# Side-chain swaps in a minibinder against a PAAR domain protein

A loop tyrosine, flanked by leucines and a second tyrosine, marks the site examined here on a PAAR domain-containing protein from Gammaproteobacteria. Its partner is a helical, 63-residue minibinder. Nothing has been tested at the bench: all structures and changes in binding are a model's predictions.

Target sequence: MSNKAVIRLNDTMDHGGKVITAIDGYVYQGIPVAGKGDLVVCPKCEDTFPIVEGSESLKYQGRQITLEGMCTACGAKLITSQKKLLA

Starting binder: SVKELLKANGSPTEAAKEVVDSGAAKEAAAEAERLLQQEKNGEERDNIEAFKLQVIALLDARS

Folding the sequences together gives this model.
Amino acid sequence: MSNKAVIRLNDTMDHGGKVITAIDGYVYQGIPVAGKGDLVVCPKCEDTFPIVEGSESLKYQGRQITLEGMCTACGAKLITSQKKLLA
Amino acid sequence: SVKELLKANGSPTEAAKEVVDSGAAKEAAAEAERLLQQEKNGEERDNIEAFKLQVIALLDARS
């Protein structure tokens, strides 16, 4: 029905917690966008984990851009905070 | 122009795909950057910013 929104620093997950690293230099509305390999902190799993998915069609300096609904290594699904920058 | 393209396509995503597909991406990204220096806040600025970022990311993924 609609394209998926990109994930940014401090976006949350369905486990709780948030994205804690992001891609330097790729910034939307003042908040840098996250990509594959960026870290989340997960209070349910009590650890930090990498984001393990990213877009094949959107990249910045070789880094795949991560979209809402994509997963972390702990199985959490990412939740976006904006609906303008879509993939 | 970028503003006209955004109006015609209804979304920054579709507008970005159009300029990349037509070979006008470099010119459109430069125009978007100039417009962002002039636009303050608001939905128009947010759409122009999203358009620029989409163009950049599409080009990088296709290179």

That tyrosine is target Y28, and the binder's fourth helix lies across it. Binder E49, A50 and L53 pack against Y28, while A57, L58, D60 and A61 meet the target loop from S57 to Q61. Each variant is built from the baseline, the best design so far, and compared with it. Swap positions always refer to the binder.

## A to K at position 24, A to V at 50, L to Q at 53

These three swaps bring a large predicted loss. In the baseline, binder A50 and L53 both rest on target Y28 and L85, while A24, in the third helix, has no stable target contact. The variant cannot be placed reliably, and this comparison cannot single out a cause.

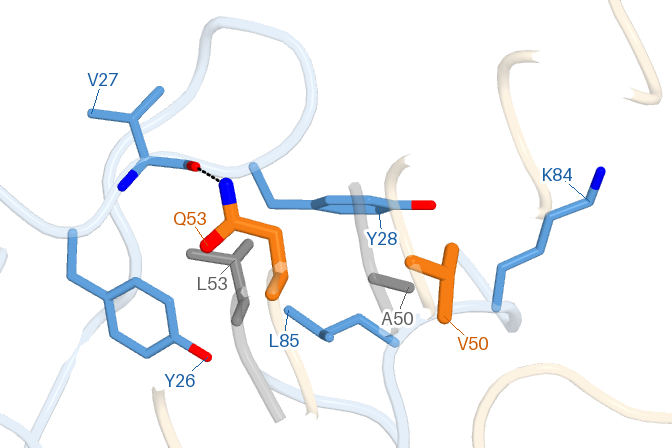
The swaps at positions 50 and 53, old side chains gray and new ones orange, with target Y26, Y28, K84 and L85 in blue. Throughout, dashed lines are the polar contacts of just the one model drawn; the description keeps to bonds found in a majority of the models.

## E to D at position 49

Swapping E to D leaves predicted binding about level. The shorter acid still lies against target Y28 but gives up the hydrogen bond to the backbone of target Q29, suggesting that this bond contributes little. The baseline keeps E49.

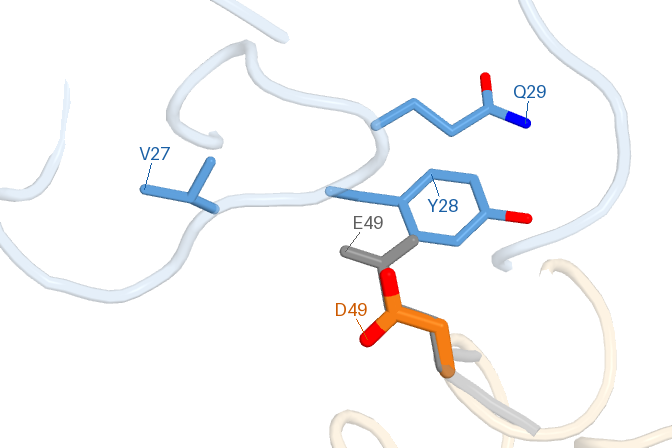
E to D at position 49, beside target V27, Y28 and Q29.

## E to I at position 49

With isoleucine here, the variant underperforms in silico and has no dependable pose. Since aspartate manages without the bond to target Q29, the likelier cost is replacing an acid with a branched, nonpolar side chain.

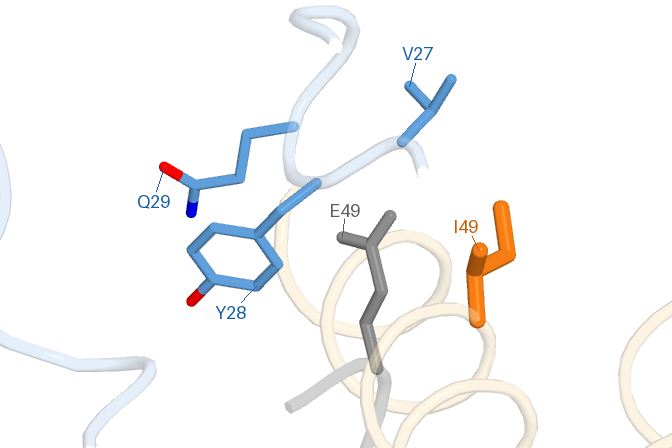
E to I at position 49, with target V27, Y28 and Q29.

## E to P at position 49, A to S at 50, I to L at 56

This trio is predicted to bind far more weakly. Binder E49 and A50 originally cover target Y28, and I56 meets target Y60; the new contacts are uncertain. Proline may distort the helix, and serine adds polarity at a nonpolar contact, but neither is tested alone.

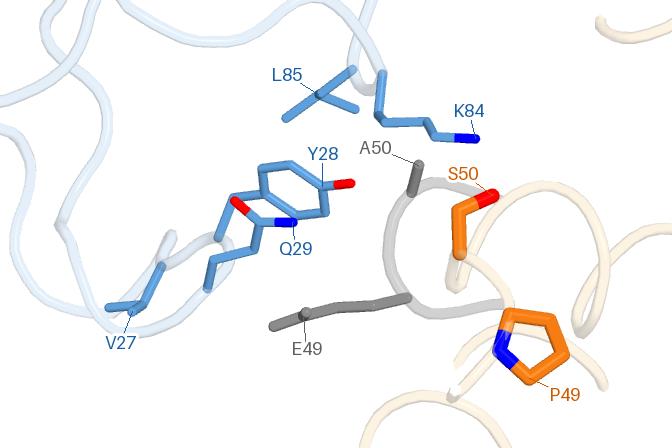
The swaps at positions 49 and 50, overlaid on the baseline pose near target Y28, Q29, K84 and L85.

## P to W at position 12, A to I at 50, I to W at 56

Three larger side chains make no appreciable difference in silico, and the baseline stands. Binder I50 keeps target Y28 but exchanges L85 for K84, while binder D46 gains contacts with Y28 and K84. Binder W56 leaves target Y60 and only grazes K59, and W12 holds no steady contact. Gains and losses may cancel.

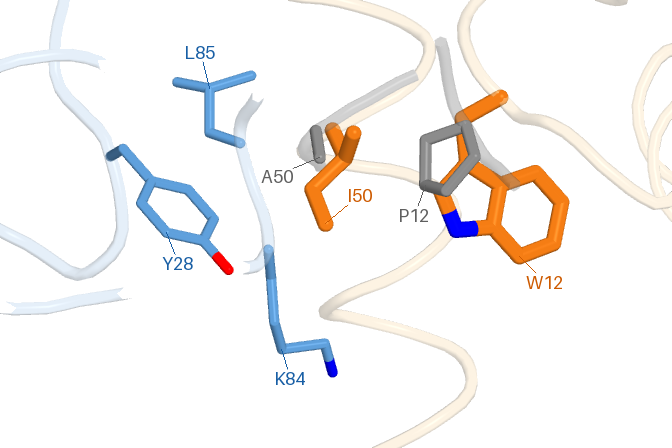
A to I at position 50 and P to W at 12, with target Y28, K84 and L85.

## T to N at position 13, E to D at 49, A to E at 61

A predicted loss follows these swaps, leaving the pose uncertain. In the baseline, binder T13 hydrogen-bonds to the backbone of target L86, and A61 nestles against target S57, L58 and K59. Because D49 alone is neutral, suspicion falls on position 13, position 61 or both.

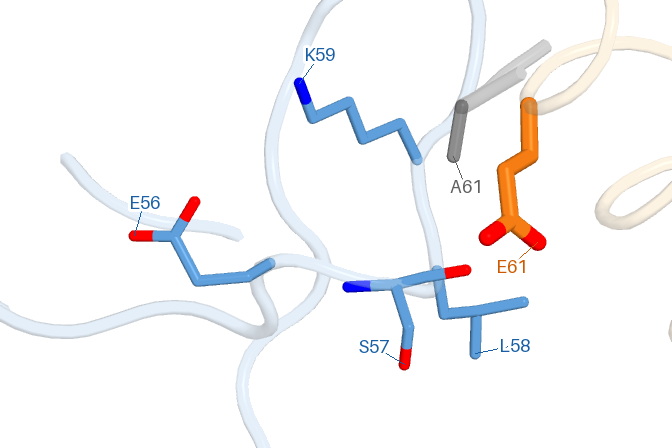
A to E at position 61, beside target E56, S57, L58 and K59.

## P to D at position 12, E to Q at 43, A to V at 50

This combination is predicted to bind about as well as the baseline and is not kept. Binder V50 touches target Y28, K84 and L85, and binder D46 gains a salt bridge to K84. However, Q43 loses the bridge that E43 makes to that lysine, and D12 loses proline's faint contact with it.

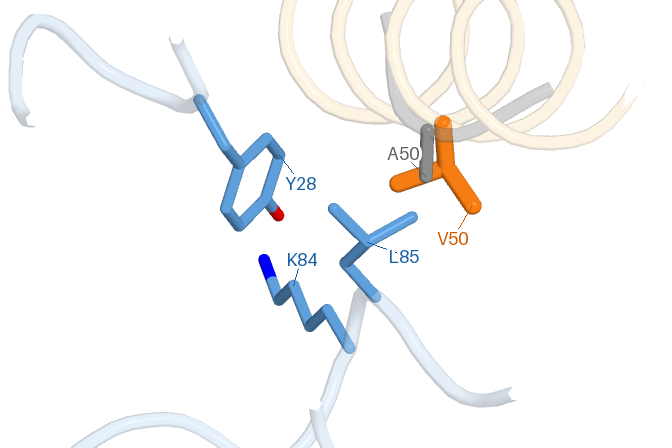
A to V at position 50, among target Y28, K84 and L85.

## A to V at position 50

On its own, A to V is predicted to bind far more tightly, and this variant becomes the baseline. Valine retains alanine's contacts with target Y28 and L85 and also reaches K84. Binder D46 adds a hydrogen bond to Y28 and a salt bridge to K84.

The two extra methyl groups plausibly fill spare room. In hindsight, the companion swaps in both earlier V50 variants appear to mask this benefit.

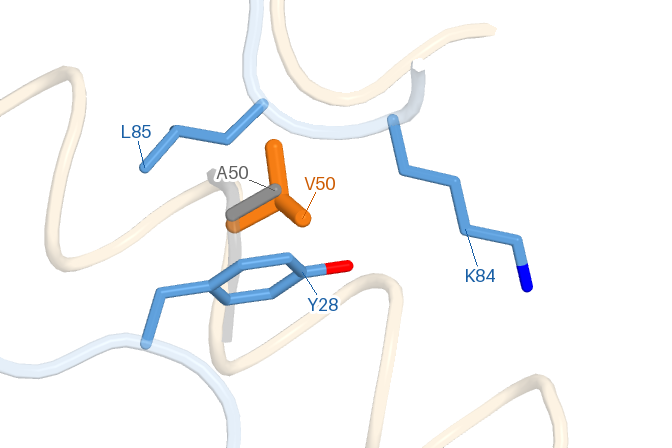
The single swap of A to V at position 50, with target Y28, K84 and L85.

## L to Q at position 53

Glutamine at this position causes a large predicted loss, and no trustworthy pose emerges. Binder L53 sits against target Y26, Y28 and L85, where a polar amide is probably costly to bury. This swap could also account for the first variant's result.

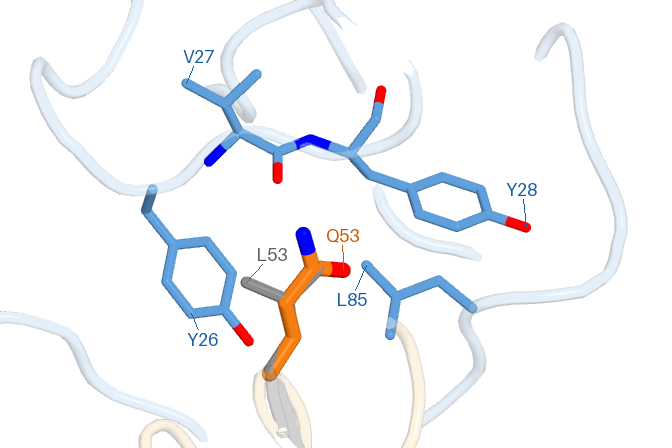
L to Q at position 53, overlaid on the baseline pose by target Y26, Y28 and L85.

## D to S at position 21, Q to T at 38, L to Q at 53

Together these swaps underperform badly in silico, with no clear placement on the target. Binder D21 and Q38 lack stable target contacts, so removing L53 from its nonpolar patch seems explanation enough.

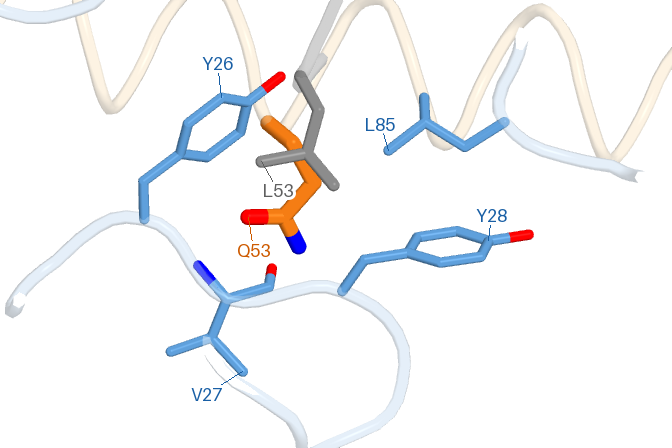
L to Q at position 53, with target Y26, V27, Y28 and L85.

## L to F at position 53

The phenylalanine variant is predicted to bind much more weakly. Its contacts cannot be assigned, but a rigid ring may not fit where leucine meets target Y26, Y28 and L85. The position appears to select for shape as well as hydrophobicity.

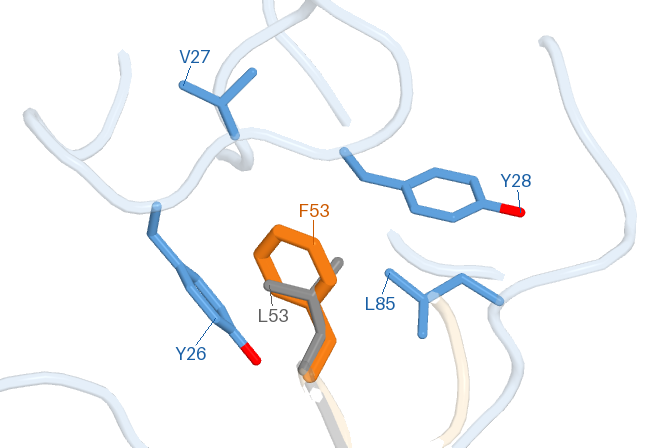
L to F at position 53, beside target Y26, Y28 and L85.

## Q to K at position 37, L to Q at 53, V to A at 55

The predicted loss from this set is large, and the pose is unresolved. Neither binder Q37 nor V55 steadily touches the target in the baseline, which again points to glutamine at position 53.

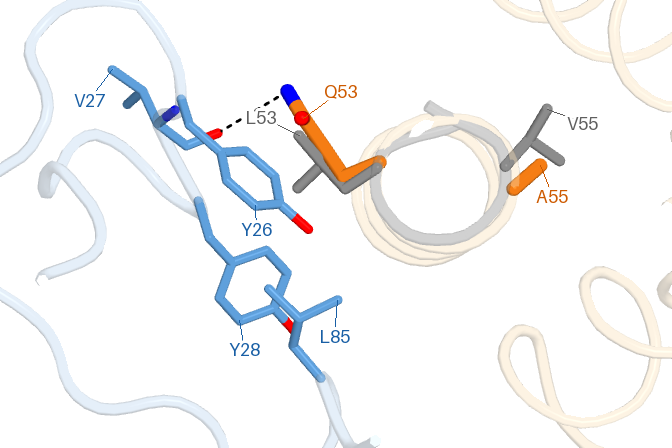
The swaps at positions 53 and 55, with target Y26, Y28 and L85.

## G to P at position 42, L to Q at 53, Q to S at 54

Far weaker binding is predicted for these swaps, without a reliable pose. Baseline Q54 lies against target L85 and hydrogen-bonds to the L86 backbone, while binder G42 has no stable contact. With Q53 present, the other two swaps cannot be judged.

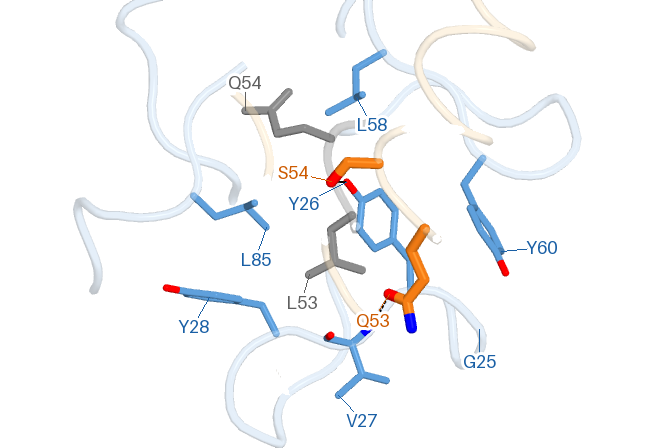
The swaps at positions 53 and 54, near target Y26, Y28, L58 and L85.

## Q to K at position 37, Q to T at 38, Q to S at 54

Replacing these three glutamines outperforms the baseline in silico, and all three swaps carry forward. Positions 37 and 38, in the third helix, make no steady target contact before or after. Binder S54 gives up the bond to target L86 and only brushes Y26 and L85, while binder I56 gains packing against Y26. A smaller residue may let the helix settle differently, but no swap can take the credit alone.

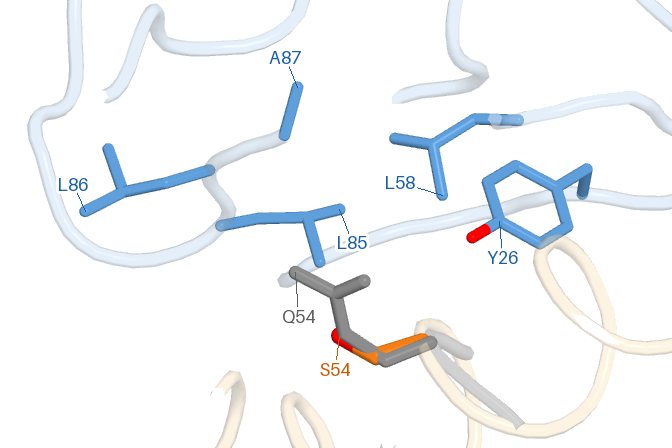
Q to S at position 54, with target Y26, L58, L85 and L86.

## L to W at position 53, L to H at 58, D to L at 60

This set underperforms by a wide margin in silico and cannot be positioned with confidence. It alters three contacts: binder L53 with the target tyrosines, binder L58 with target L58, and binder D60 with target K59, Y60 and the Q61 backbone. Tryptophan may crowd position 53, as phenylalanine seems to, though any of the swaps could contribute.

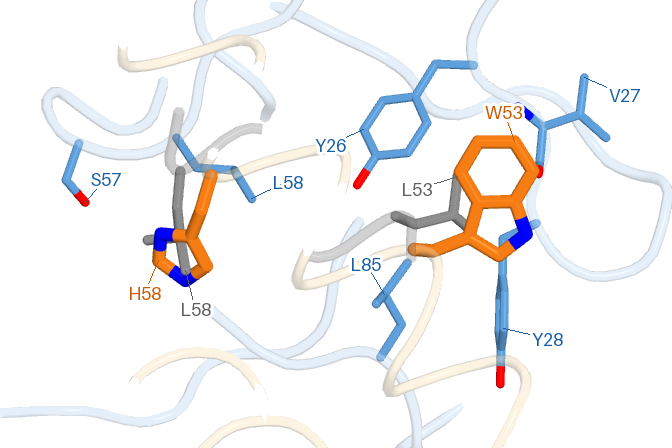
The swaps at positions 53 and 58, with target Y26, Y28, S57, L58 and L85.

## L to W at position 58

Tryptophan here produces a large predicted loss. It keeps leucine's contact with target L58 and adds target S57, so the contacts do not explain the result. The bulky ring may simply fit less comfortably.

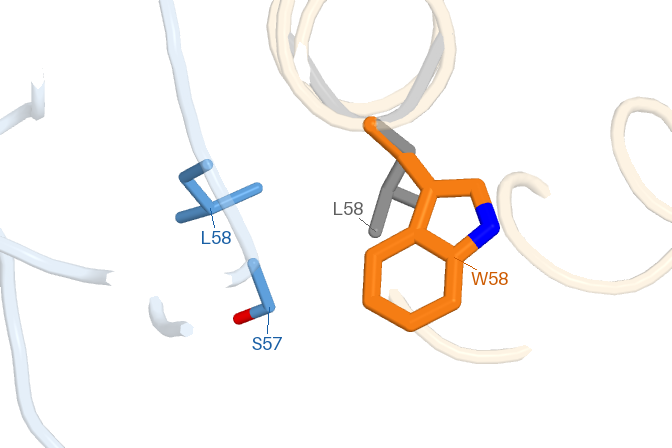
L to W at binder position 58, beside target S57 and L58.

## The final design and what the target wants

The best design carries Q to K at position 37, Q to T at 38, A to V at 50 and Q to S at 54. It is predicted to bind far more tightly than the starting binder, with a confidently modelled interface.

Final binder: SVKELLKANGSPTEAAKEVVDSGAAKEAAAEAERLLKTEKNGEERDNIEVFKLSVIALLDARS

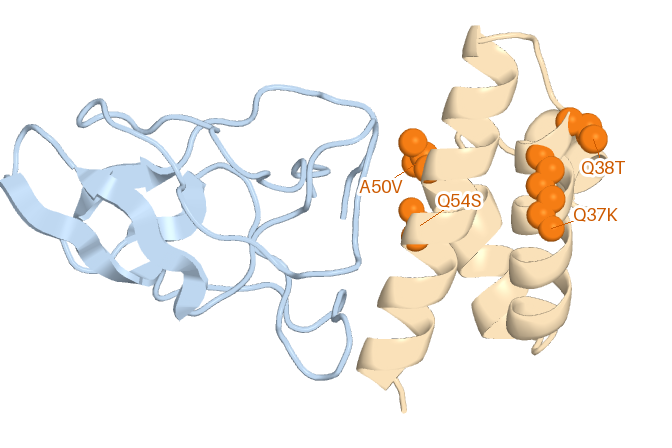
The final complex, target pale blue and binder pale orange, with side chains that differ from the start as orange spheres.

The predictions favor a helix that presents compact aliphatic side chains to the target's loops. Valine at binder position 50 spans target Y28, K84 and L85, and leucine at 53 meets Y26, Y28 and L85. Binder I56, A57, L58 and A61 extend this surface along target S57 to Y60, with A57 also making a backbone hydrogen bond to target K59.

Acids border this core in the favored design: binder D46 pairs with target K84, D60 bonds to the backbone of target Q61, and position 49 accepts either E or D. Serine at 54 is favored in company with K37 and T38.

The predictions argue against glutamine or phenylalanine at position 53, isoleucine at 49 and tryptophan at 58. Proline at 49 and glutamate at 61 are also suspect, though each appears only alongside other swaps.